# Nanobody substitutions against a DUF192 protein

The target is the DUF192 domain-containing protein of Taylorella equigenitalis.

Target sequence: MTHKLIKKFSLFLLFVGLISPVYADPAQKTLIINDSKLSVEIADTPSSQQLGLMHRETLDPNHGMLFVFEEPQKLCFWMKNTLIPLSIAYIDQNFKIIDILDMQPLDETPICAKQDAQYALEVNQGWFKLNNIKIGDLIGISK

Starting nanobody, numbered sequentially along the chain: DVQLQASGGGSVQAGGSLRLSCVASQNLDDDMILGWYRQVPGSQRERVALIHGDATLYAGSVEGRFTISRDNAKNSIYLQMNNLKPEDSAVYYCRAKDNKVYWGQGTQVTVSS

Backbone model:
Amino acid sequence: MTHKLIKKFSLFLLFVGLISPVYADPAQKTLIINDSKLSVEIADTPSSQQLGLMHRETLDPNHGMLFVFEEPQKLCFWMKNTLIPLSIAYIDQNFKIIDILDMQPLDETPICAKQDAQYALEVNQGWFKLNNIKIGDLIGISK
Amino acid sequence: DVQLQASGGGSVQAGGSLRLSCVASQNLDDDMILGWYRQVPGSQRERVALIHGDATLYAGSVEGRFTISRDNAKNSIYLQMNNLKPEDSAVYYCRAKDNKVYWGQGTQVTVSS
């Protein structure tokens, strides 16, 4: 073996060791809401929050997306490029649901929380009614 | 069918602690929502605490004072109740839920001032 080959091999191993798996699972969490459970993807970056559930053709019945913001603020959501009928719950800093609204596919009219919220939860339209979830209900989340 | 047996109730002075236990007749599925409810005579049974996996949910009145936990090896659900208040006096019921709801027998908790 030459010094060039050994050095090249060692540098290659270092670069290979720095490559993270491309199939790392997105952050998913379980929510308990009232008497029901829901598996959620977490949207906690500007890019994931902008994408949301856009372009999805389906969403499993007990799956959703939880949008997580750093501070309570006026949140507004729309259905641009969003093909699935959704409902949104706006959630305050104490994990209490403060508003629930239905949203129609492709409707770019902003739908805003009535009060400052720190989280938003999107689910298939009708899921909150089916599970008897109301304004004032608390959310438990897995860690 | 799952059968649940609750125990650990009793009388305690305000500020005291109790630990409730609930033993299941068979292994509790990891997919079940487990919990504790309480009832004061003349009122509806109210949710106190729920657990599913690592997710927990507490009633606001008990947040920070009560802790729900589970021990799968013992088929058991626990409720650690600290800093008890007279308004915590009730019959406490454990519950397990999947497609069906299973209730334990009640255990009385009485908190005197």
């Amino acid at each position: 073996m030459t010094h060039k080959l050994i050095k090249k091999f060692s540098l290659f191993l270092l670069f290979v060791g720095l490559i993270s798996p491309v199939y790392a699972d997105p952050a998913q969490k379980t929510l308990i809401i009232n008497d029901s459970k829901l598996s959620v993807e977490i949207a906690d970056t500007p890019s994931s929050q902008q994408l949301g559930l856009m372009h999805r053709e389906t969403l499993d019945p007990n799956h959703g997306m939880l949008f997580v913001f750093e501070e309570p603020q006026k949140l507004c959501f729309w259905m641009k490029n969003t093909l699935i009928p959704l409902s949104i719950a706006y959630i305050d800093q104490n994990f209490k649901i403060i508003d629930i609204l239905d949203m129609q596919p492709l409707d770019e009219t902003p739908i805003c929380a009535k009060q400052d919220a720190q989280y938003a939860l999107e689910v298939n339209q009708g899921w909150f009614k089916l599970n008897n979830i109301k304004i004032g209900d608390l959310i438990g989340i897995s860690k | 069918d799952v059968q649940l047996q609750a125990s650990g109730g009793g009388s305690v002075q305000a500020g005291g602690s109790l630990r409730l236990s609930c033993v299941a007749s068979q292994n509790l599925d990891d997919d079940m929502i487990l919990g504790w409810y309480r009832q004061v005579p003349g009122s509806q049974r109210e949710r106190v605490a729920l657990i599913h996996g690592d997710a927990t949910l507490y009633a606001g009145s008990v947040e920070g004072r009560f802790t729900i936990s589970r021990d799968n090896a013992k088929n058991s659900i626990y409720l650690q109740m600290n800093n008890l208040k007279p308004e915590d006096s009730a019959v406490y019921y454990c519950r397990a839920k999947d497609n069906k709801v299973y209730w334990g027998q009640g255990t009385q908790v009485t908190v005197s001032s």

All structures and effects on binding here are a model's predictions, not measurements.

## 1. Ala55Ile and Leu57Gly

Here is the prediction for the Ala55Ile/Leu57Gly variant: it binds far worse than the starting template. In CDR2, Ala55 touches target Ile32, Ile141 and Ser142, while Leu57 covers target Ile32, Leu138, Ile139 and Gly140. The variant cannot be placed reliably. Crowding at 55, lost hydrophobic contact at 57, or both could be responsible.

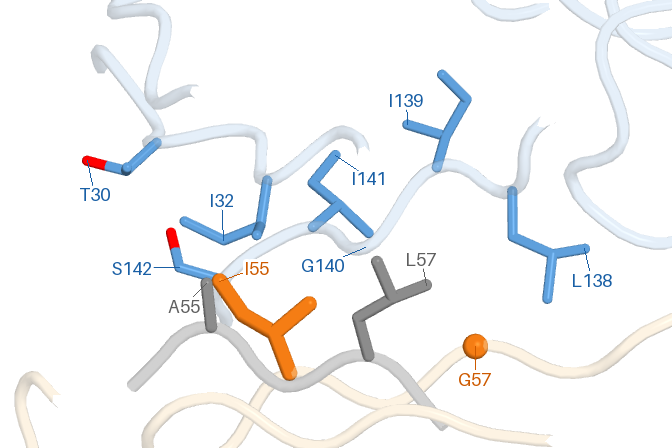
Ala55Ile and Leu57Gly near target Ile32 and Leu138 to Ser142, with old side chains gray, new ones orange and target residues blue. Dashes in these pictures mark polar contacts in a single prediction; some don't hold up in repeat predictions, and the text doesn't count them.

## 2. Leu50Pro and Thr56Ile

Of the template and the Leu50Pro/Thr56Ile variant, the better predicted binder is the template, by far. In CDR2, Leu50 rests against target Ile32, which Thr56 only grazes. No dependable complex emerges. Proline may distort the binder's strand, but the substitutions are not separated.

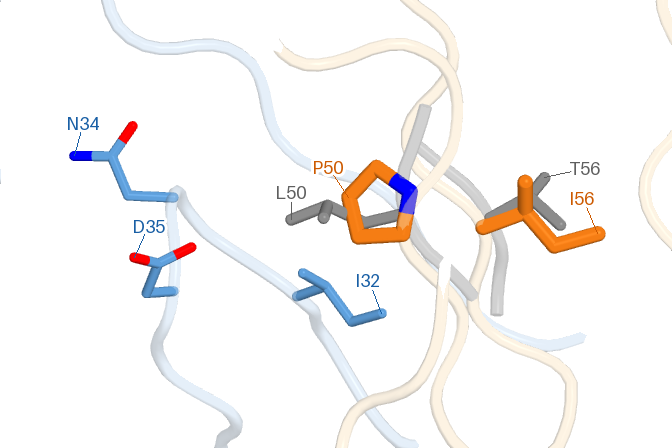
Leu50Pro and Thr56Ile with target Ile32, Asn34 and Asp35.

## 3. Gly53Asp and Asn99Asp

If Gly53Asp and Asn99Asp are made, predicted binding improves. Neither original residue holds a steady target contact. Asp53 in CDR2 now brushes target Thr30, and neighboring Asp54 gains a hydrogen bond to the backbone of target Lys143. Asp99 in CDR3 makes no lasting contact. Added negative charge may suit this lysine-bearing surface, though neither substitution can be credited alone. This design becomes the template.

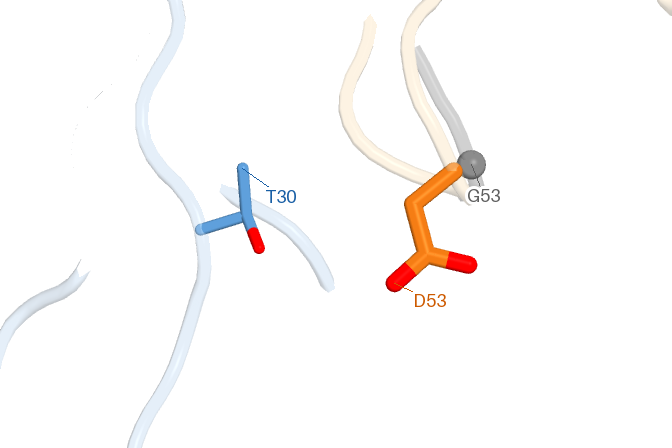
Gly53Asp beside target Thr30.

## 4. Leu50Val

Predicted binding by the Leu50Val variant trails that of the template. Valine still meets target Ile32, and binder His52 even gains a hydrogen bond to target Lys37, so the contacts do not explain the decline. The shorter side chain may fill the space less well.

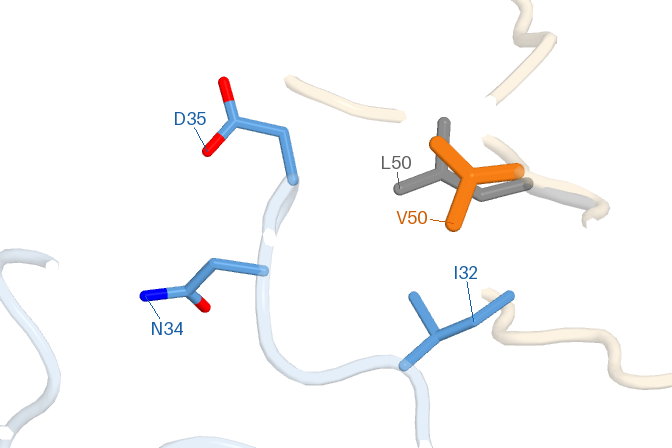
Leu50Val with target Ile32, Asn34 and Asp35.

## 5. Ile33Trp and Leu57Lys

As a result of Ile33Trp and Leu57Lys, predicted affinity decreases sharply. In the template, CDR1's Ile33 lies against target Ser36; the variant's placement is uncertain. Tryptophan may be too bulky there, and lysine brings charge to the nonpolar patch that Leu57 covers. Either could be costly.

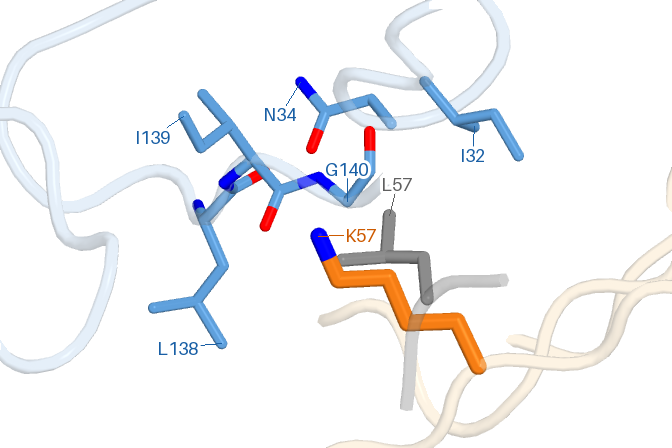
Leu57Lys with target Ile32, Asn34 and Leu138 to Gly140.

## 6. Ala55Leu

The forecast for the Ala55Leu variant is much weaker binding. Alanine's methyl group nestles among target Thr30, Ile32, Ile141 and Ser142, and with leucine the model finds no convincing arrangement. This single substitution suggests there is little spare room, consistent with design 1.

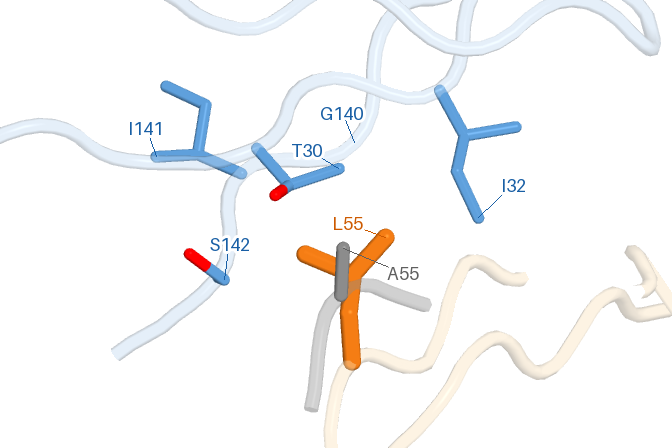
Ala55Leu among target Thr30, Ile32, Ile141 and Ser142.

## 7. Leu50Phe and Leu57Phe

Between the template and the Leu50Phe/Leu57Phe variant, the prediction strongly favors the template. Both leucines contact target Ile32, and with aromatic rings in their place the binding geometry is unresolved. Phenylalanine is also hydrophobic, so size or shape is the likelier problem, at one position or both.

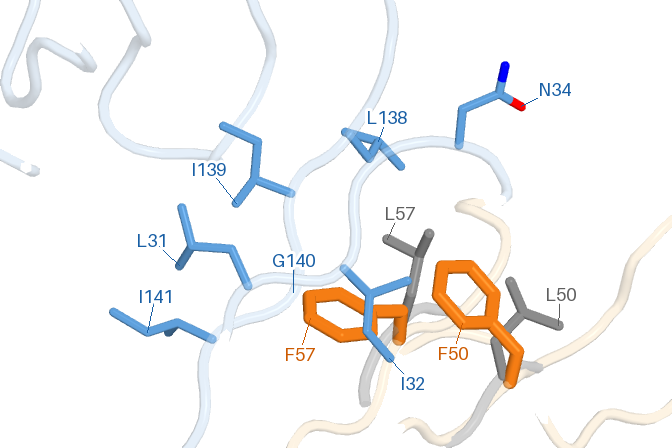
Leu50Phe and Leu57Phe, overlaid on the template's pose, near target Ile32 and Leu138 to Ile141.

## 8. Leu50Tyr and Asp54Tyr

If Leu50Tyr and Asp54Tyr are made, binding is expected to be badly compromised. Asp54 leans on target Ser142 and hydrogen-bonds to the backbone of target Lys143, while Leu50 meets target Ile32. No trustworthy complex is obtained. Large rings could disrupt either the polar contact or the hydrophobic fit.

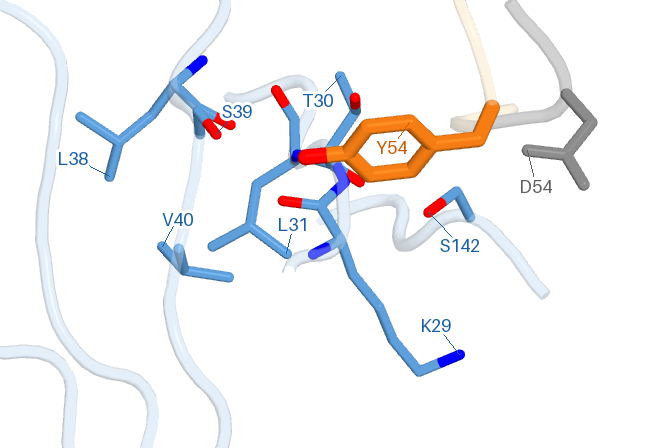
Asp54Tyr, overlaid on the template's pose, near target Thr30, Val40 and Ser142.

## 9. Leu57Asp

Computed binding by the Leu57Asp variant falls far short of the template's, with no settled position on the target. Aspartate roughly resembles leucine in shape, but burying a carboxylate against target Ile32, Leu138 and Ile139 probably sheds water without supplying a compensating partner.

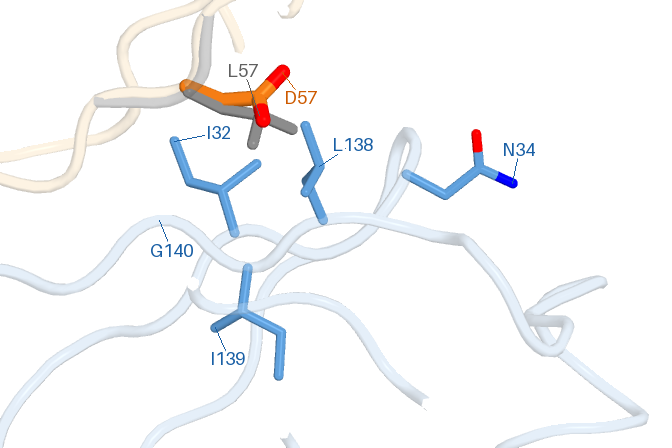
Leu57Asp facing target Ile32 and Leu138 to Gly140.

## 10. His52Val

As a result of His52Val, predicted affinity increases. Histidine at this CDR2 position touches target Thr30, Ile32 and Lys37; valine keeps Ile32 and Lys37. In CDR3, binder Lys97 gains a salt bridge to target Asp35. A compact nonpolar group may suit isoleucine and the lysine's hydrocarbon stem better than a polar ring does. Val52 joins the template.

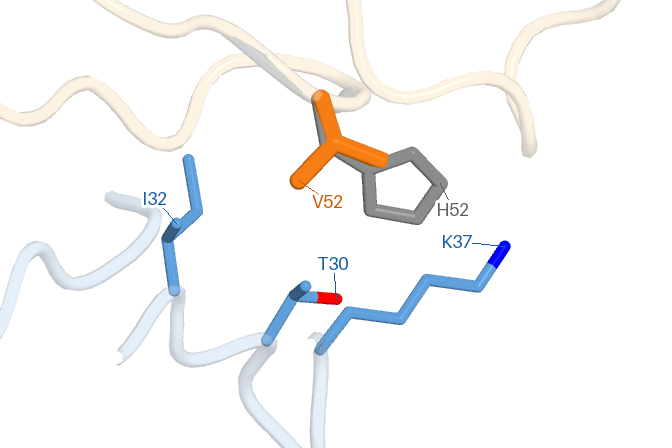
His52Val with target Thr30, Ile32 and Lys37.

## 11. Asp29Ser

For the Asp29Ser variant, the prediction is that it binds about the same. Neither side chain at this CDR1 position engages the target consistently, which probably explains why removing the charge matters little. The template keeps Asp29.

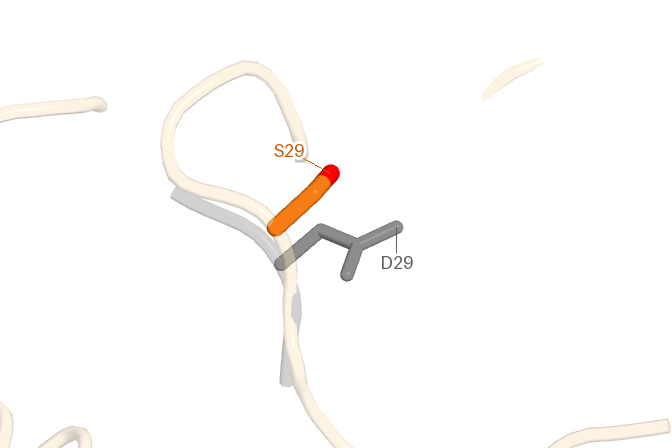
Asp29Ser, with no target residue close enough to be drawn.

## 12. Leu57Ala

Of the template and the Leu57Ala variant, the template is expected to bind much better. Alanine retains target Leu138 and Ile139 but loses Ile32 and Gly140. Binder Ile33 and framework Tyr37 gain contacts with target Asp35, yet the salt bridge from binder Lys97 disappears, as do Val52's contact with target Lys37 and Ala55's with target Thr30. Leucine's reach apparently helps seat the whole interface.

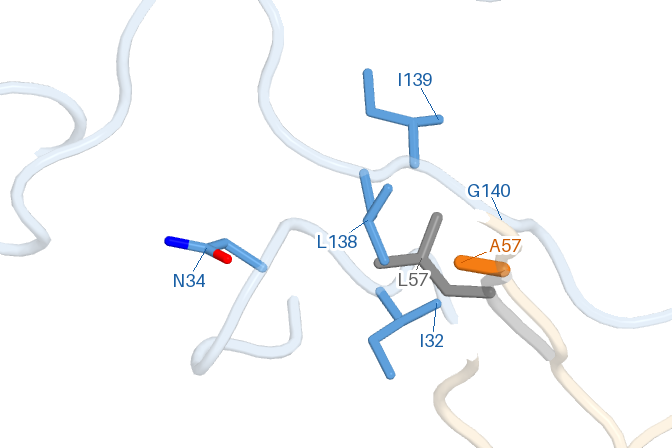
Leu57Ala facing target Ile32 and Leu138 to Gly140.

## 13. Thr56Tyr and Leu57Ile

With Thr56Tyr and Leu57Ile, modelled binding is severely compromised and the orientation becomes unclear. Thr56 only skims target Ile32, Gly140 and Ile141. Tyrosine adds bulk there, while isoleucine moves the branch at 57 closer to the backbone. Either might disturb the fit.

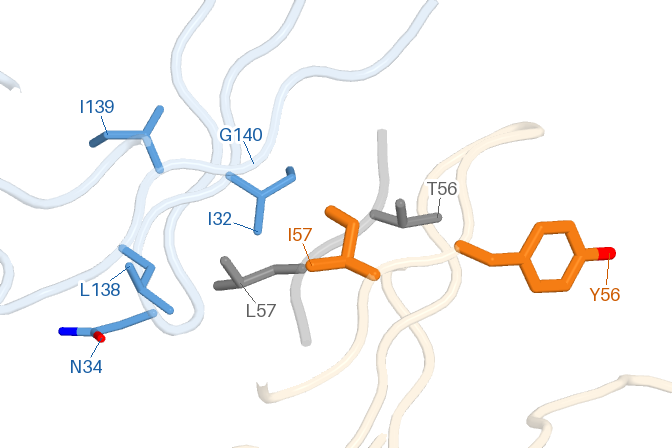
Thr56Tyr and Leu57Ile near target Ile32 and Leu138 to Gly140.

## 14. Asp30Ser and Ile33Val

Predicted binding by the Asp30Ser/Ile33Val variant surpasses that of the template. In CDR1, Ser30 lightly touches target Lys37, where Asp30 had no steady contact, and Val33 trades isoleucine's partners, target Ser36 and Lys37, for Asp35. Binder Leu50 also reaches Asp35, and Asp53 now presses against and hydrogen-bonds to target Thr30.

In exchange, binder Asp31 loses its backbone hydrogen bond to target Lys37, framework Arg47 its packing against target Asn34, and Leu57 its contact with target Ile139. The smaller side chains may let the binder settle differently, though their separate contributions are unknown. Both carry forward.

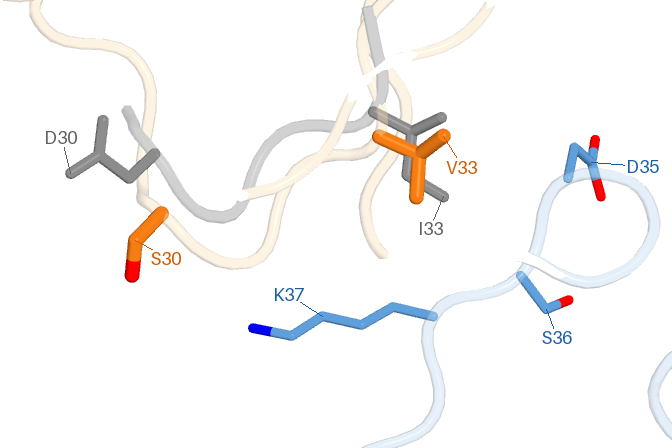
Asp30Ser and Ile33Val with target Asp35, Ser36 and Lys37.

## 15. Ser30Gln and Leu57Ile

As a result of Ser30Gln and Leu57Ile, computed affinity decreases. Gln30 loses serine's faint contact with target Lys37, while Ile57 keeps target Ile32 and Leu138 and adds Ile139. Binder Asp54 and Arg95 gain packing against target Lys143 and Asp35, respectively. However, binder Asp53 loses a salt bridge to target Lys37, and Ala55 leaves target Thr30. These losses may outweigh the gains, but cannot be assigned to either substitution.

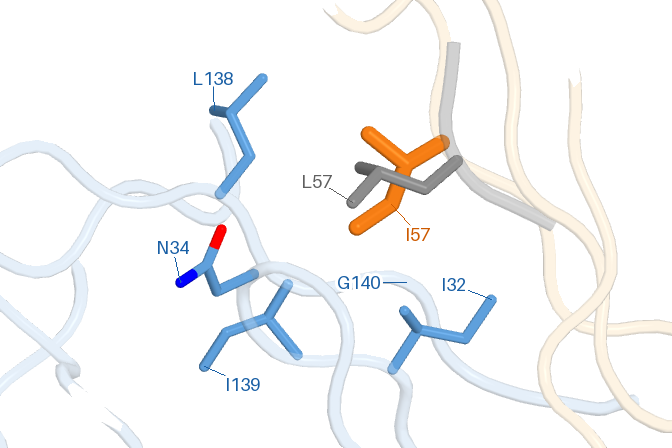
Leu57Ile with target Ile32 and Leu138 to Gly140.

## 16. Leu57Ser and Arg95Lys

The outlook for the Leu57Ser/Arg95Lys variant is far weaker predicted binding, without a credible complex. Serine is small and polar where leucine covers target Ile32 and Leu138. In CDR3, Arg95 forms a salt bridge with target Asp35; lysine preserves the charge but changes the geometry. Earlier results at 57 suggest serine could be enough to explain the decline.

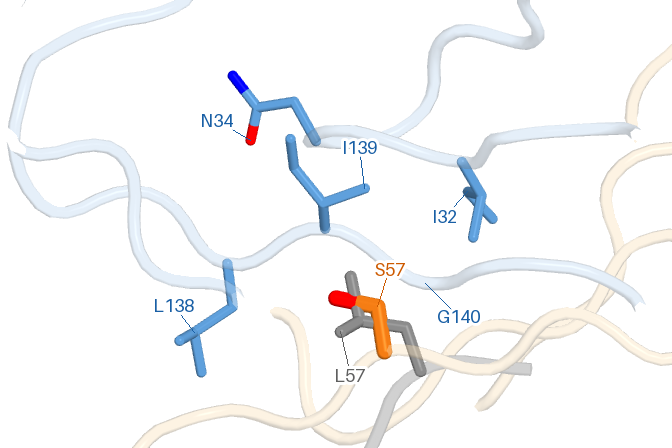
Leu57Ser facing target Ile32 and Leu138 to Gly140.

## 17. Leu57Phe

Of the template and the Leu57Phe variant, the template is by far the better modelled binder. Even without the second ring of design 7, the variant cannot be positioned with confidence. The surface at target Ile32 and Leu138 seems to need leucine's shape as well as its hydrophobicity.

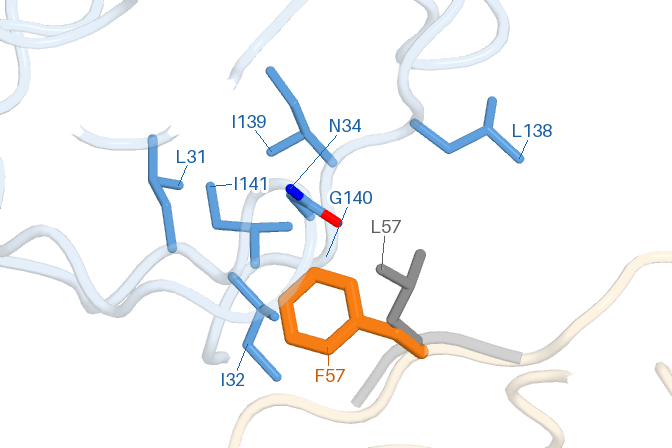
Leu57Phe, overlaid on the template's pose, near target Ile32 and Leu138 to Ile141.

## 18. Leu50Pro and Leu57Phe

If Leu50Pro and Leu57Phe are made, predicted binding suffers greatly, and the placement is again doubtful. Proline replaces a leucine that touches target Ile32 and Asp35. Since Phe57 alone already causes a large decline, this reveals little about proline.

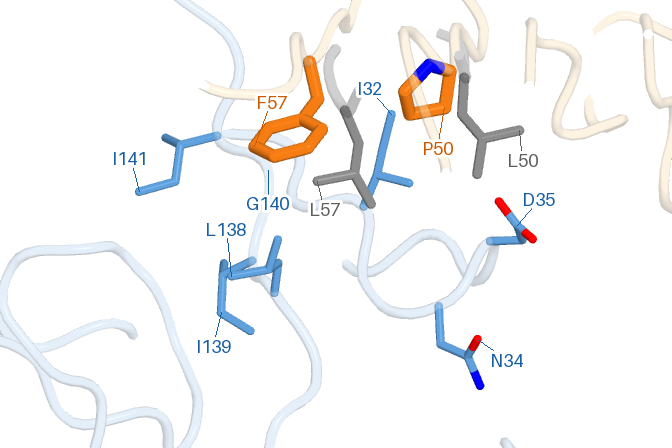
Leu50Pro and Leu57Phe near target Ile32, Asp35 and Leu138.

## What the predictions favor

The best is design 14, carrying Asp30Ser, Ile33Val, His52Val, Gly53Asp and Asn99Asp. It is predicted to bind far better than the start, with a confidently modelled interface.

Final sequence: DVQLQASGGGSVQAGGSLRLSCVASQNLDSDMVLGWYRQVPGSQRERVALIVDDATLYAGSVEGRFTISRDNAKNSIYLQMNNLKPEDSAVYYCRAKDDKVYWGQGTQVTVSS

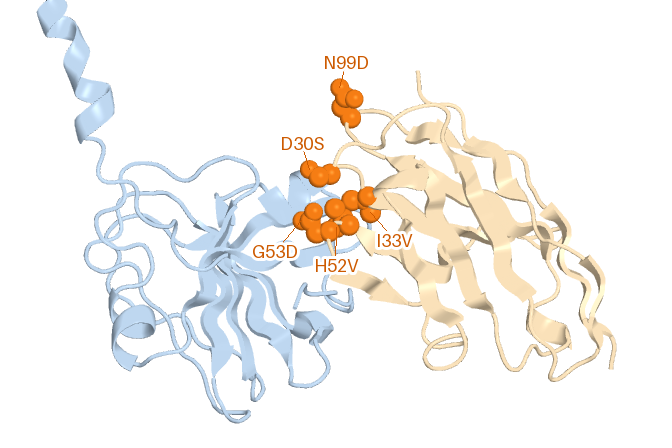
The final complex, with the target pale blue, the binder pale orange and side chains that differ from the start as orange spheres.

The predictions favor closely fitted aliphatic side chains around target Ile32: binder Leu50, Val52, Ala55 and Leu57. Position 55 appears to need a small residue, and 57 needs leucine to span target Ile32 and Leu138.

Complementary polar groups surround this core. Binder Asp31 and Asp53 form salt bridges with target Lys37, and Asp53 and Asp54 hydrogen-bond to target Thr30 and the Lys143 backbone, respectively. Binder Arg47 hydrogen-bonds to target Asn34, while Arg95 pairs with target Asp35, flanked by binder Val33 and Lys97. Small residues at binder positions 30 and 33 are favored together.

The predictions argue against enlarging 55, shortening 50, or making 57 smaller, charged or aromatic. Proline or aromatic rings at 50, and large rings at 33, 54 or 56, also warrant caution, although these appear only alongside other substitutions.